# A nanobody against ribosomal protein L16, mutation by mutation

A lone tryptophan sits on a strand in this binding site, near a helix bearing both acidic and basic side chains. The site belongs to our target, chloroplastic 50S ribosomal protein L16. All structures and binding outcomes here were computed, and none was measured.

Target sequence: MKGISYRGNRICFGRYALQALEPAWITSRQIEAGRRAMTRNVRRGGKLWVRIFPDKPVTVRPTETRMGSGKGSPEYWVAVVKPGRILYEMSGVAENIARKAISIAASKMPIKTQFIISG

Starting nanobody: EVQLVESGGGLVQAGGSLRLFCAASGFTFSRYSMAWLRQAPGKRREWVADISPLGYGDYADSVKDRFTISRDNAKNTVSLQMNSLKPEDTAIYFCARAPGEWGFDLGGQADGYDYWGQGTQVTVSS

Predicted starting complex, target first:
Amino acid sequence: MKGISYRGNRICFGRYALQALEPAWITSRQIEAGRRAMTRNVRRGGKLWVRIFPDKPVTVRPTETRMGSGKGSPEYWVAVVKPGRILYEMSGVAENIARKAISIAASKMPIKTQFIISG
Amino acid sequence: EVQLVESGGGLVQAGGSLRLFCAASGFTFSRYSMAWLRQAPGKRREWVADISPLGYGDYADSVKDRFTISRDNAKNTVSLQMNSLKPEDTAIYFCARAPGEWGFDLGGQADGYDYWGQGTQVTVSS
């Protein structure tokens, strides 16, 4: 293991983080829901980072019909997440504030996650 | 090198509207959150609004429902539509880049952003 300072499974920016425990495709809507929830719950002070970016397009065929049989346009975007991936990081706030904000973000995720502290 | 250039400021009567623009270059614009901050005479810079890479905006309570932040990733621009302007909106308005890809400064302080424009003056007369 070398050059892991930018690996997605380690805290890189903040003191507190939300970490995935299960694999998932997390939609851009879900990512923004978590980000906005943390922003609103902290209100003042601190910094926040979103560590996943929804760069994978997902094409959905309308109602499973065979009409046209061609590919559809992307319907939505996802971030592909493996267990251990850091989803969000936060710094500059007290631990109890970070834990509360991050727990609300966790409720927006489609998978089990955990709160972790930079060691 | 990162450059942010604001424009669109000016003098406007209370109740009027202005639209500010920020032209960005020198970085992968679509990956960064962007913000508008303002500095009134004799006051510290305060956060006005920010916008995520995906186009979702958040606003300071003092400007919510009057101001709208937007971005055009094809043109590398951020804009701020300011409606129902009040004399207390008088300030130099700055475009700023967040500290890292999809980062946000929640404190609204100058040291929370890594690059700034030169600012554009907005003056709202009674």

Numbering is sequential along each chain, with no antibody scheme, and every mutation is in the binder.

In the starting model, the binder's CDR3 ran along the target's strand and adjoining loop: W102, F104 and L106 paired backbones with target V50, L48 and G46, respectively. The binder's CDR2 met the helix at target E32 and R35.

## Variant 1: R31->F and G107->N

Think of R31->F with G107->N as a large downgrade to predicted binding. In CDR1, R31 had rested against target F53, while G107 in CDR3 grazed target G45 and G46. The variant had no reliable pose, so neither mutation could be singled out.

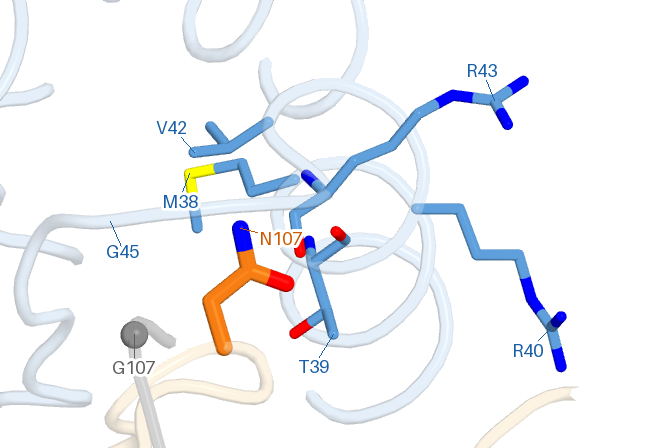
G107->N laid onto the earlier pose, with the old side chain gray, the new one orange, and target M38, T39, R40, V42, R43 and G45 blue. Throughout, dashed lines are the polar contacts of just the one model drawn; the text follows the consensus of the predictions, so the two can differ.

## Variant 2: P53->Y and Y56->R

P53->Y with Y56->R was likely a major setback, by the prediction. These CDR2 residues had leaned on target F53 and E32, respectively. Arginine might seem a natural partner for glutamate, but no trustworthy pose emerged to show such a pairing.

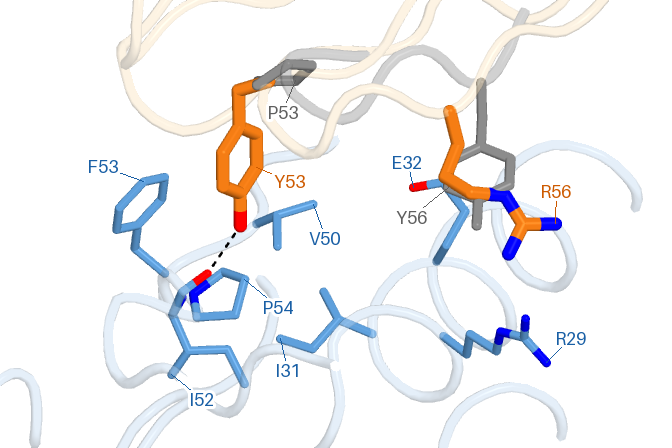
Y56->R and P53->Y with target R29, I31, E32, V50, I52, F53 and P54.

## Variant 3: D105->Y

The expected effect of D105->Y on affinity was strongly detrimental. The CDR3 aspartate had formed a salt bridge with target K47, which the uncharged tyrosine only brushed. Binder P99 also lost its backbone hydrogen bond to target W49, and binder W102 and F104 lost some helix contacts, suggesting that the bridge helped seat this loop.

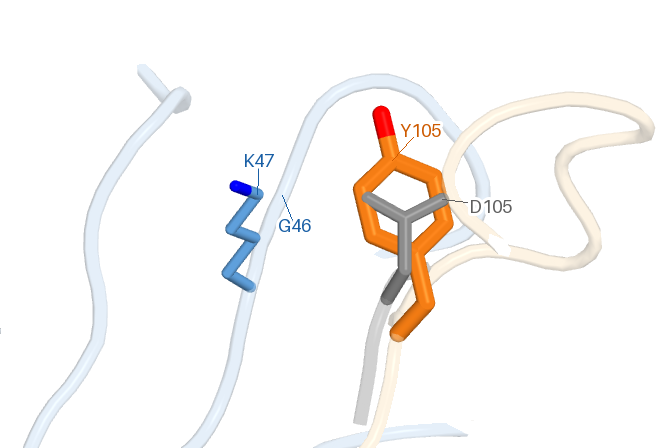
D105->Y with target G46 and K47.

## Variant 4: L106->W and G112->P

Following L106->W and G112->P in CDR3, the nanobody was predicted to bind far less tightly. L106 had nestled against target T39, V42 and G46, while G112 skimmed target K47. Tryptophan may have been too bulky or proline too restrictive, but there was no dependable pose to check.

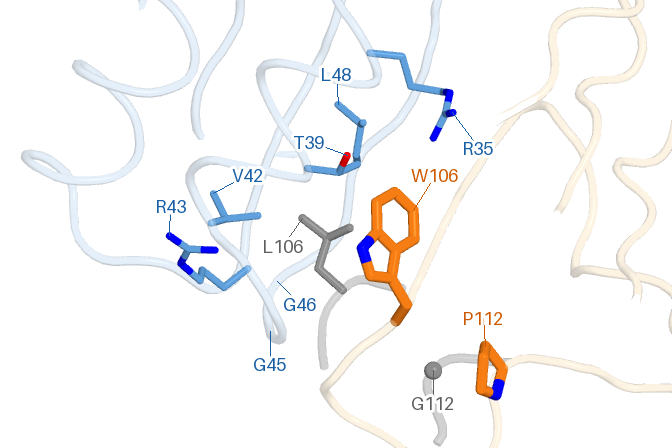
L106->W and G112->P with target R35, T39, V42, R43, G45, G46 and L48.

## Variant 5: S30->G and F104->Y

The binder received S30->G and F104->Y, and the computed outcome was a steep decline. S30 in CDR1 had hardly reached target F53, whereas F104 in CDR3 lay against target R35 and L48. The variant could not be placed with confidence, leaving the cause open.

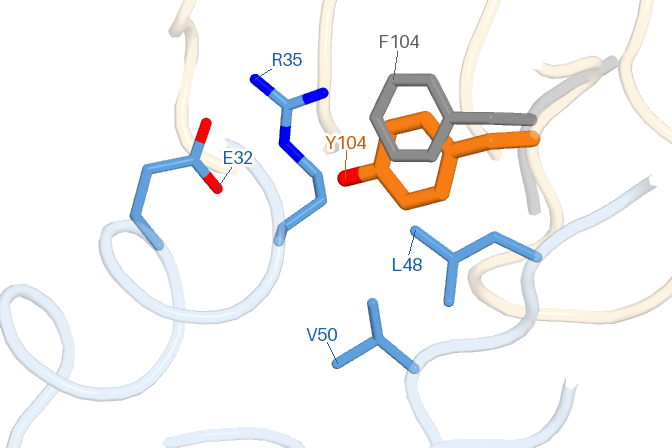
F104->Y with target E32, R35, L48 and V50.

## Variant 6: D58->F

D58->F amounted to a severe downgrade in modelled binding. This CDR2 aspartate had made a salt bridge with R35 on the target's helix, something phenylalanine cannot do. No convincing pose remained, and the missing charge was a plausible reason. The starting nanobody was still the best design so far.

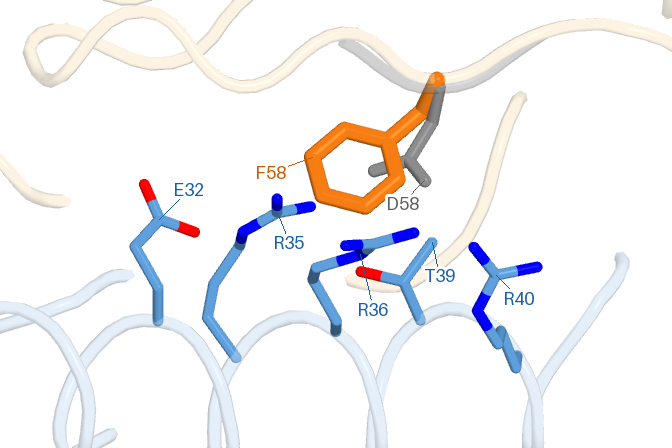
D58->F laid onto the earlier pose, with target E32, R35, R36, T39 and R40.

## Variant 7: W102->Y

W102->Y was a likely improvement in predicted binding. The CDR3 tryptophan had touched target I31, E32, V50, F53 and P54. Tyrosine gave up P54 but kept the others, along with the backbone pairing to V50, and added a hydrogen bond to E32.

A ring tipped with a hydroxyl seemed to suit this spot, where hydrophobic surface borders a carboxylate. This became the best design so far.

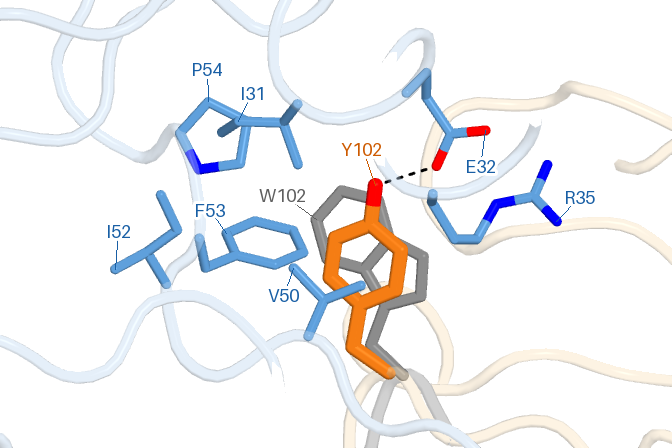
W102->Y with target I31, E32, R35, V50, I52, F53 and P54.

## Variant 8: G26->P and L54->Y

The computed effect of G26->P and L54->Y on affinity was detrimental. In CDR2, L54 had spanned target S28, E32, F53 and P54. Tyrosine gained a hydrogen bond to target D55 but let go of S28 and E32, perhaps a poor trade. Position 26 in CDR1 made no lasting contact either way, though proline could have altered that loop.

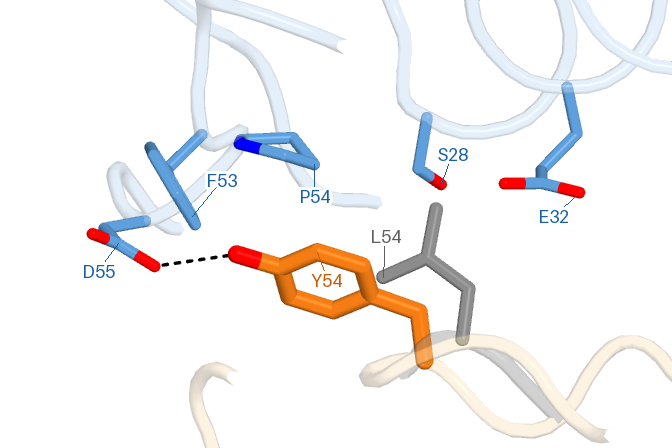
L54->Y with target S28, E32, F53, P54 and D55.

## Variant 9: Y56->G and Y102->W

After Y56->G and the reversion Y102->W, the binder was expected to hold on less tightly. Glycine removed the ring that had rested on target E32, and tryptophan, despite reaching more residues, lost the hydrogen bond to that glutamate. The salt bridge from binder D105 to target K47 disappeared too. The result agreed with variant 7, although glycine's share was unclear.

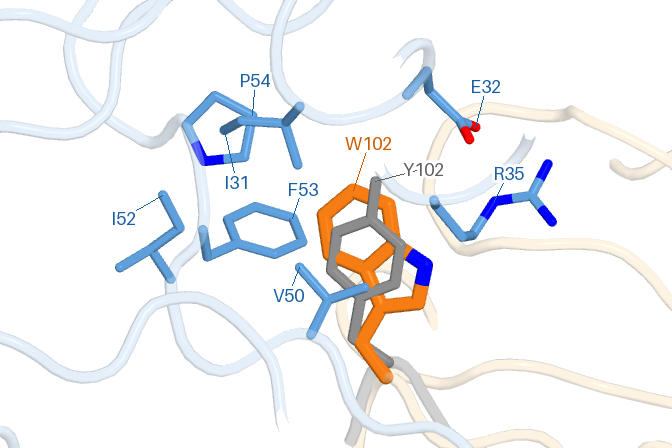
Y102->W with target I31, E32, R35, V50, I52, F53 and P54.

## Variant 10: Y32->V and F104->L

Y32->V with F104->L looked like a serious setback in the model. Binder position 32, in CDR1, had no stable contact before or after. At 104, leucine left target R35 and L48 for K47 and W49, and the pose shifted so that binder D105 took over the backbone pairing with L48. The phenylalanine may have been holding CDR3 in register.

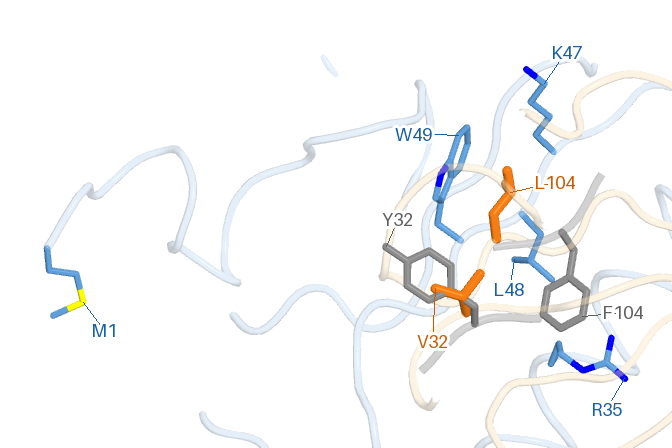
F104->L and Y32->V with target M1, R35, K47, L48 and W49.

## Variant 11: D105->L

For predicted affinity, D105->L was highly detrimental. Leucine still lay against target K47 but could not replace the salt bridge. Farther away, binder R31 and P53 came off target F53, and R31 lost a salt bridge to target D55. As in variant 3, removing an engaged aspartate appeared to unsettle the wider interface.

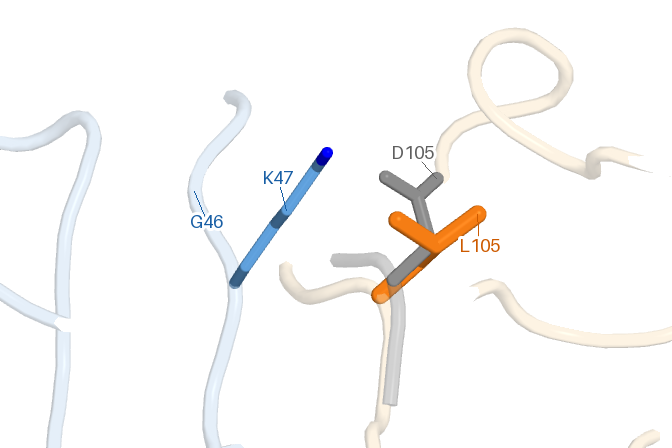
D105->L with target G46 and K47.

## Variant 12: D58->A and Y102->D

With D58->A and Y102->D in place, binding was predicted to be much weaker. Alanine removed the charge that had paired with target R35. Aspartate replaced a well-packed ring with a negative charge that target E32 might repel. Either could have hurt, and no credible pose was found.

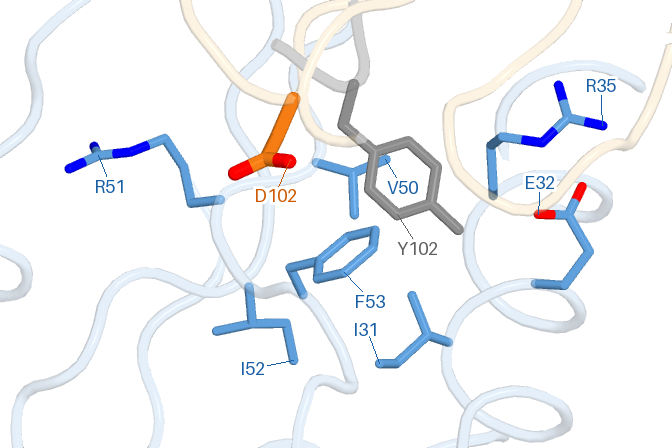
Y102->D with target I31, E32, R35, V50, R51, I52 and F53.

## Variant 13: A98->P and G103->F

A98->P and G103->F went into CDR3, and the modelled outcome was an improvement. G103 had only grazed target L48 and W49, whereas phenylalanine settled against K47 and W49, the site's tryptophan. An aromatic ring can cover both an indole and the hydrocarbon stem of a lysine, which may have outweighed binder P99 losing its hydrogen bond to W49.

Position 98 still made no steady contact, but proline might have helped by stiffening the loop. Both mutations joined Y102 in the best design so far.

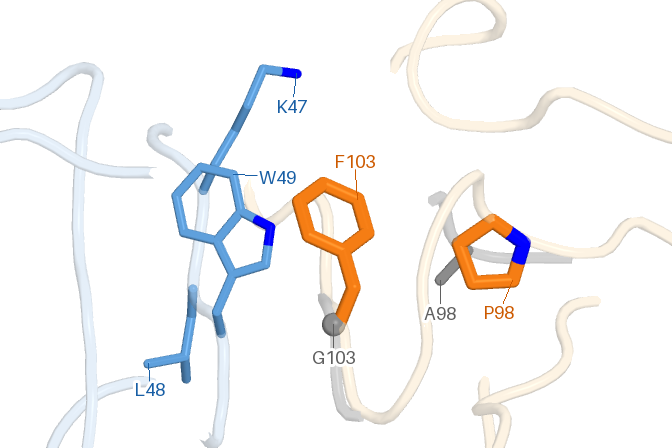
G103->F and A98->P with target K47, L48 and W49.

## Variant 14: L54->Q and F104->Y

Think of L54->Q plus F104->Y as a heavy downgrade to expected binding. L54 had covered target S28, E32, F53 and P54, and F104 had sat against target R35 and L48. Both replacements added polarity at packed positions, but the pose was too uncertain to explain the result.

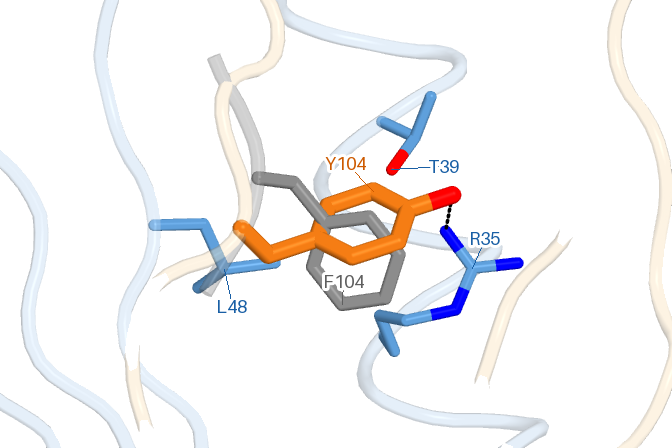
F104->Y with target R35, T39 and L48.

## Variant 15: F104->Y

On its own, F104->Y was predicted to be a major setback. Tyrosine retained the contacts with target R35 and L48 and even reached V50, while binder Y102 lost its packing against target E32. These modest changes did not readily explain the drop, though the hydroxyl may have been costly to bury. The result made this mutation a suspect in variants 5 and 14.

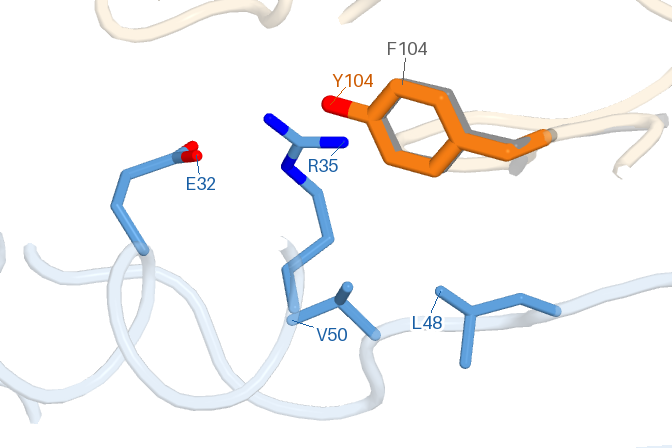
F104->Y with target E32, R35, L48 and V50.

## Variant 16: F104->I and L106->R

The modelled effect of F104->I and L106->R on affinity was sharply detrimental. Isoleucine kept the backbone bond to target L48, but its side chain now met R35 and T39. Arginine lost leucine's packing against target T39, V42, G46 and L48 and brought a positive charge near R35. Repulsion and poorer packing probably both contributed.

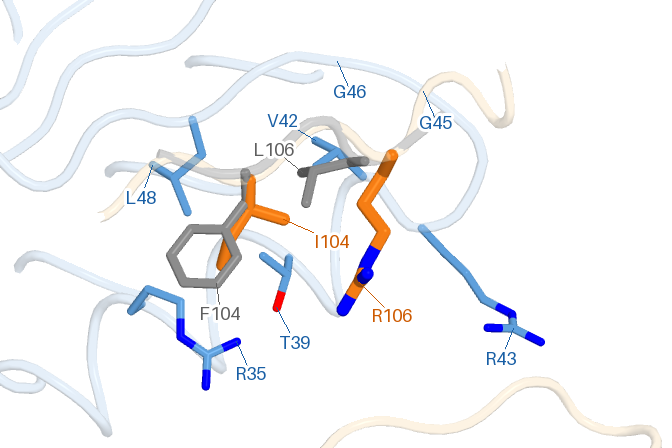
L106->R and F104->I with target R35, T39, V42, R43, G45, G46 and L48.

## Variant 17: S52->N

Following S52->N in CDR2, the nanobody was expected to bind far more weakly. Asparagine hydrogen-bonded to target E32, as serine had. However, binder L54 lost contact with E32, and binder Y102 lost both its hydrogen bond to E32 and its contact with target I31. The larger side chain seemed to keep its own bond at its neighbours' expense.

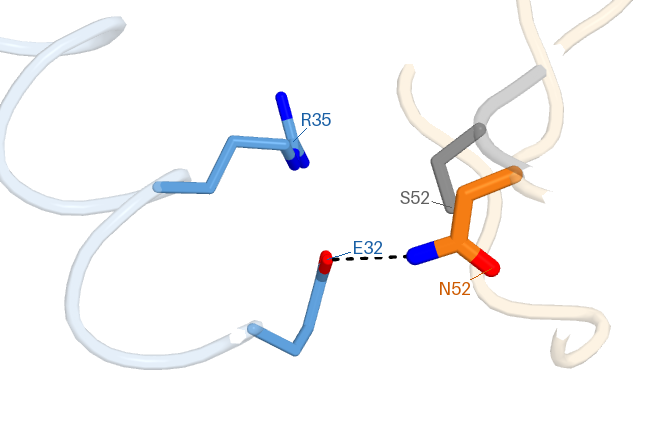
S52->N with target E32 and R35.

## Variant 18: Y56->T and D105->L

The binder took on Y56->T and D105->L, and predicted binding improved. Tyrosine had simply rested against target E32 and R36, while threonine kept the R36 contact and hydrogen-bonded to E32. Binder Q109 also gained contact with target G45 and a hydrogen bond to the G46 backbone.

Unlike in variant 11, D105 was already only brushing target G46 and K47, as leucine then did, so there was no salt bridge to lose. That may explain why leucine was tolerated here. Neither mutation could be credited alone, and both were kept.

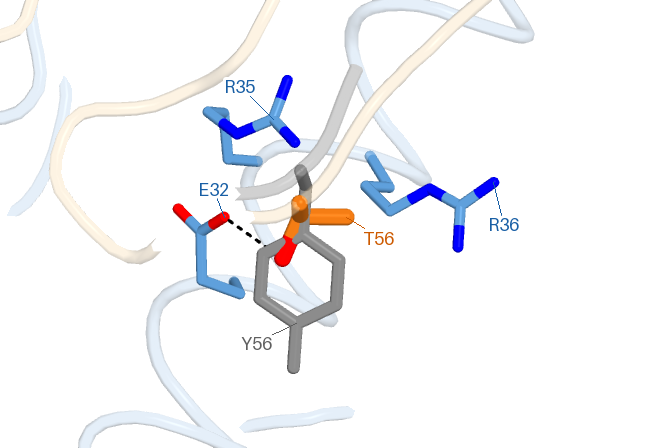
Y56->T with target E32, R35 and R36.

## What this target wants from a binder

Variant 18 was the best design overall, with predicted binding far better than at the start. It carried Y56->T, A98->P, W102->Y, G103->F and D105->L.

Final sequence: EVQLVESGGGLVQAGGSLRLFCAASGFTFSRYSMAWLRQAPGKRREWVADISPLGTGDYADSVKDRFTISRDNAKNTVSLQMNSLKPEDTAIYFCARPPGEYFFLLGGQADGYDYWGQGTQVTVSS

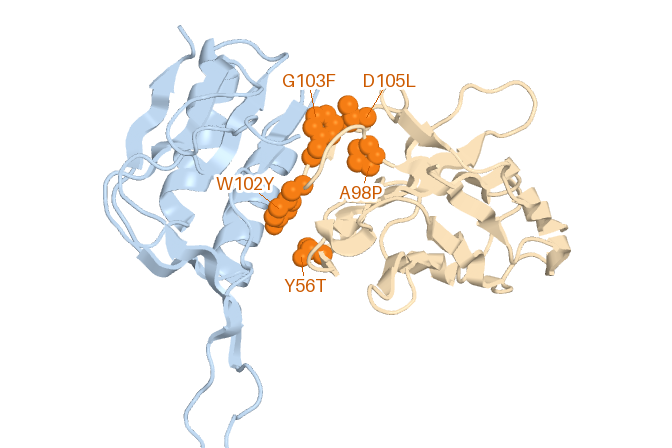
The whole final complex, with the target pale blue, the binder pale orange and the side chains that differ from the start as orange spheres.

The predictions favored a CDR3 that paired its backbone with target V50, L48 and G46 and covered the surrounding surface. That meant tyrosine at binder position 102 to hydrogen-bond with target E32, phenylalanine at 104 against R35 and L48, and leucine at 106 beside T39 and V42. Phenylalanine at 103, introduced together with proline at 98, extended the cover to target K47 and W49.

Along the helix, they favored small hydroxyl side chains at binder positions 52 and 56 around target E32, leucine at 54 between the helix and target F53, and aspartate at 58 facing target R35 and R36.

The predictions argued against enlarging binder S52 or replacing F104, even with tyrosine. Variants with tryptophan or arginine at 106 also fared badly, though each carried a second mutation. Removing a working salt bridge was consistently disfavored: binder D58 stayed throughout, and D105 gave way only once its bridge to target K47 had already faded.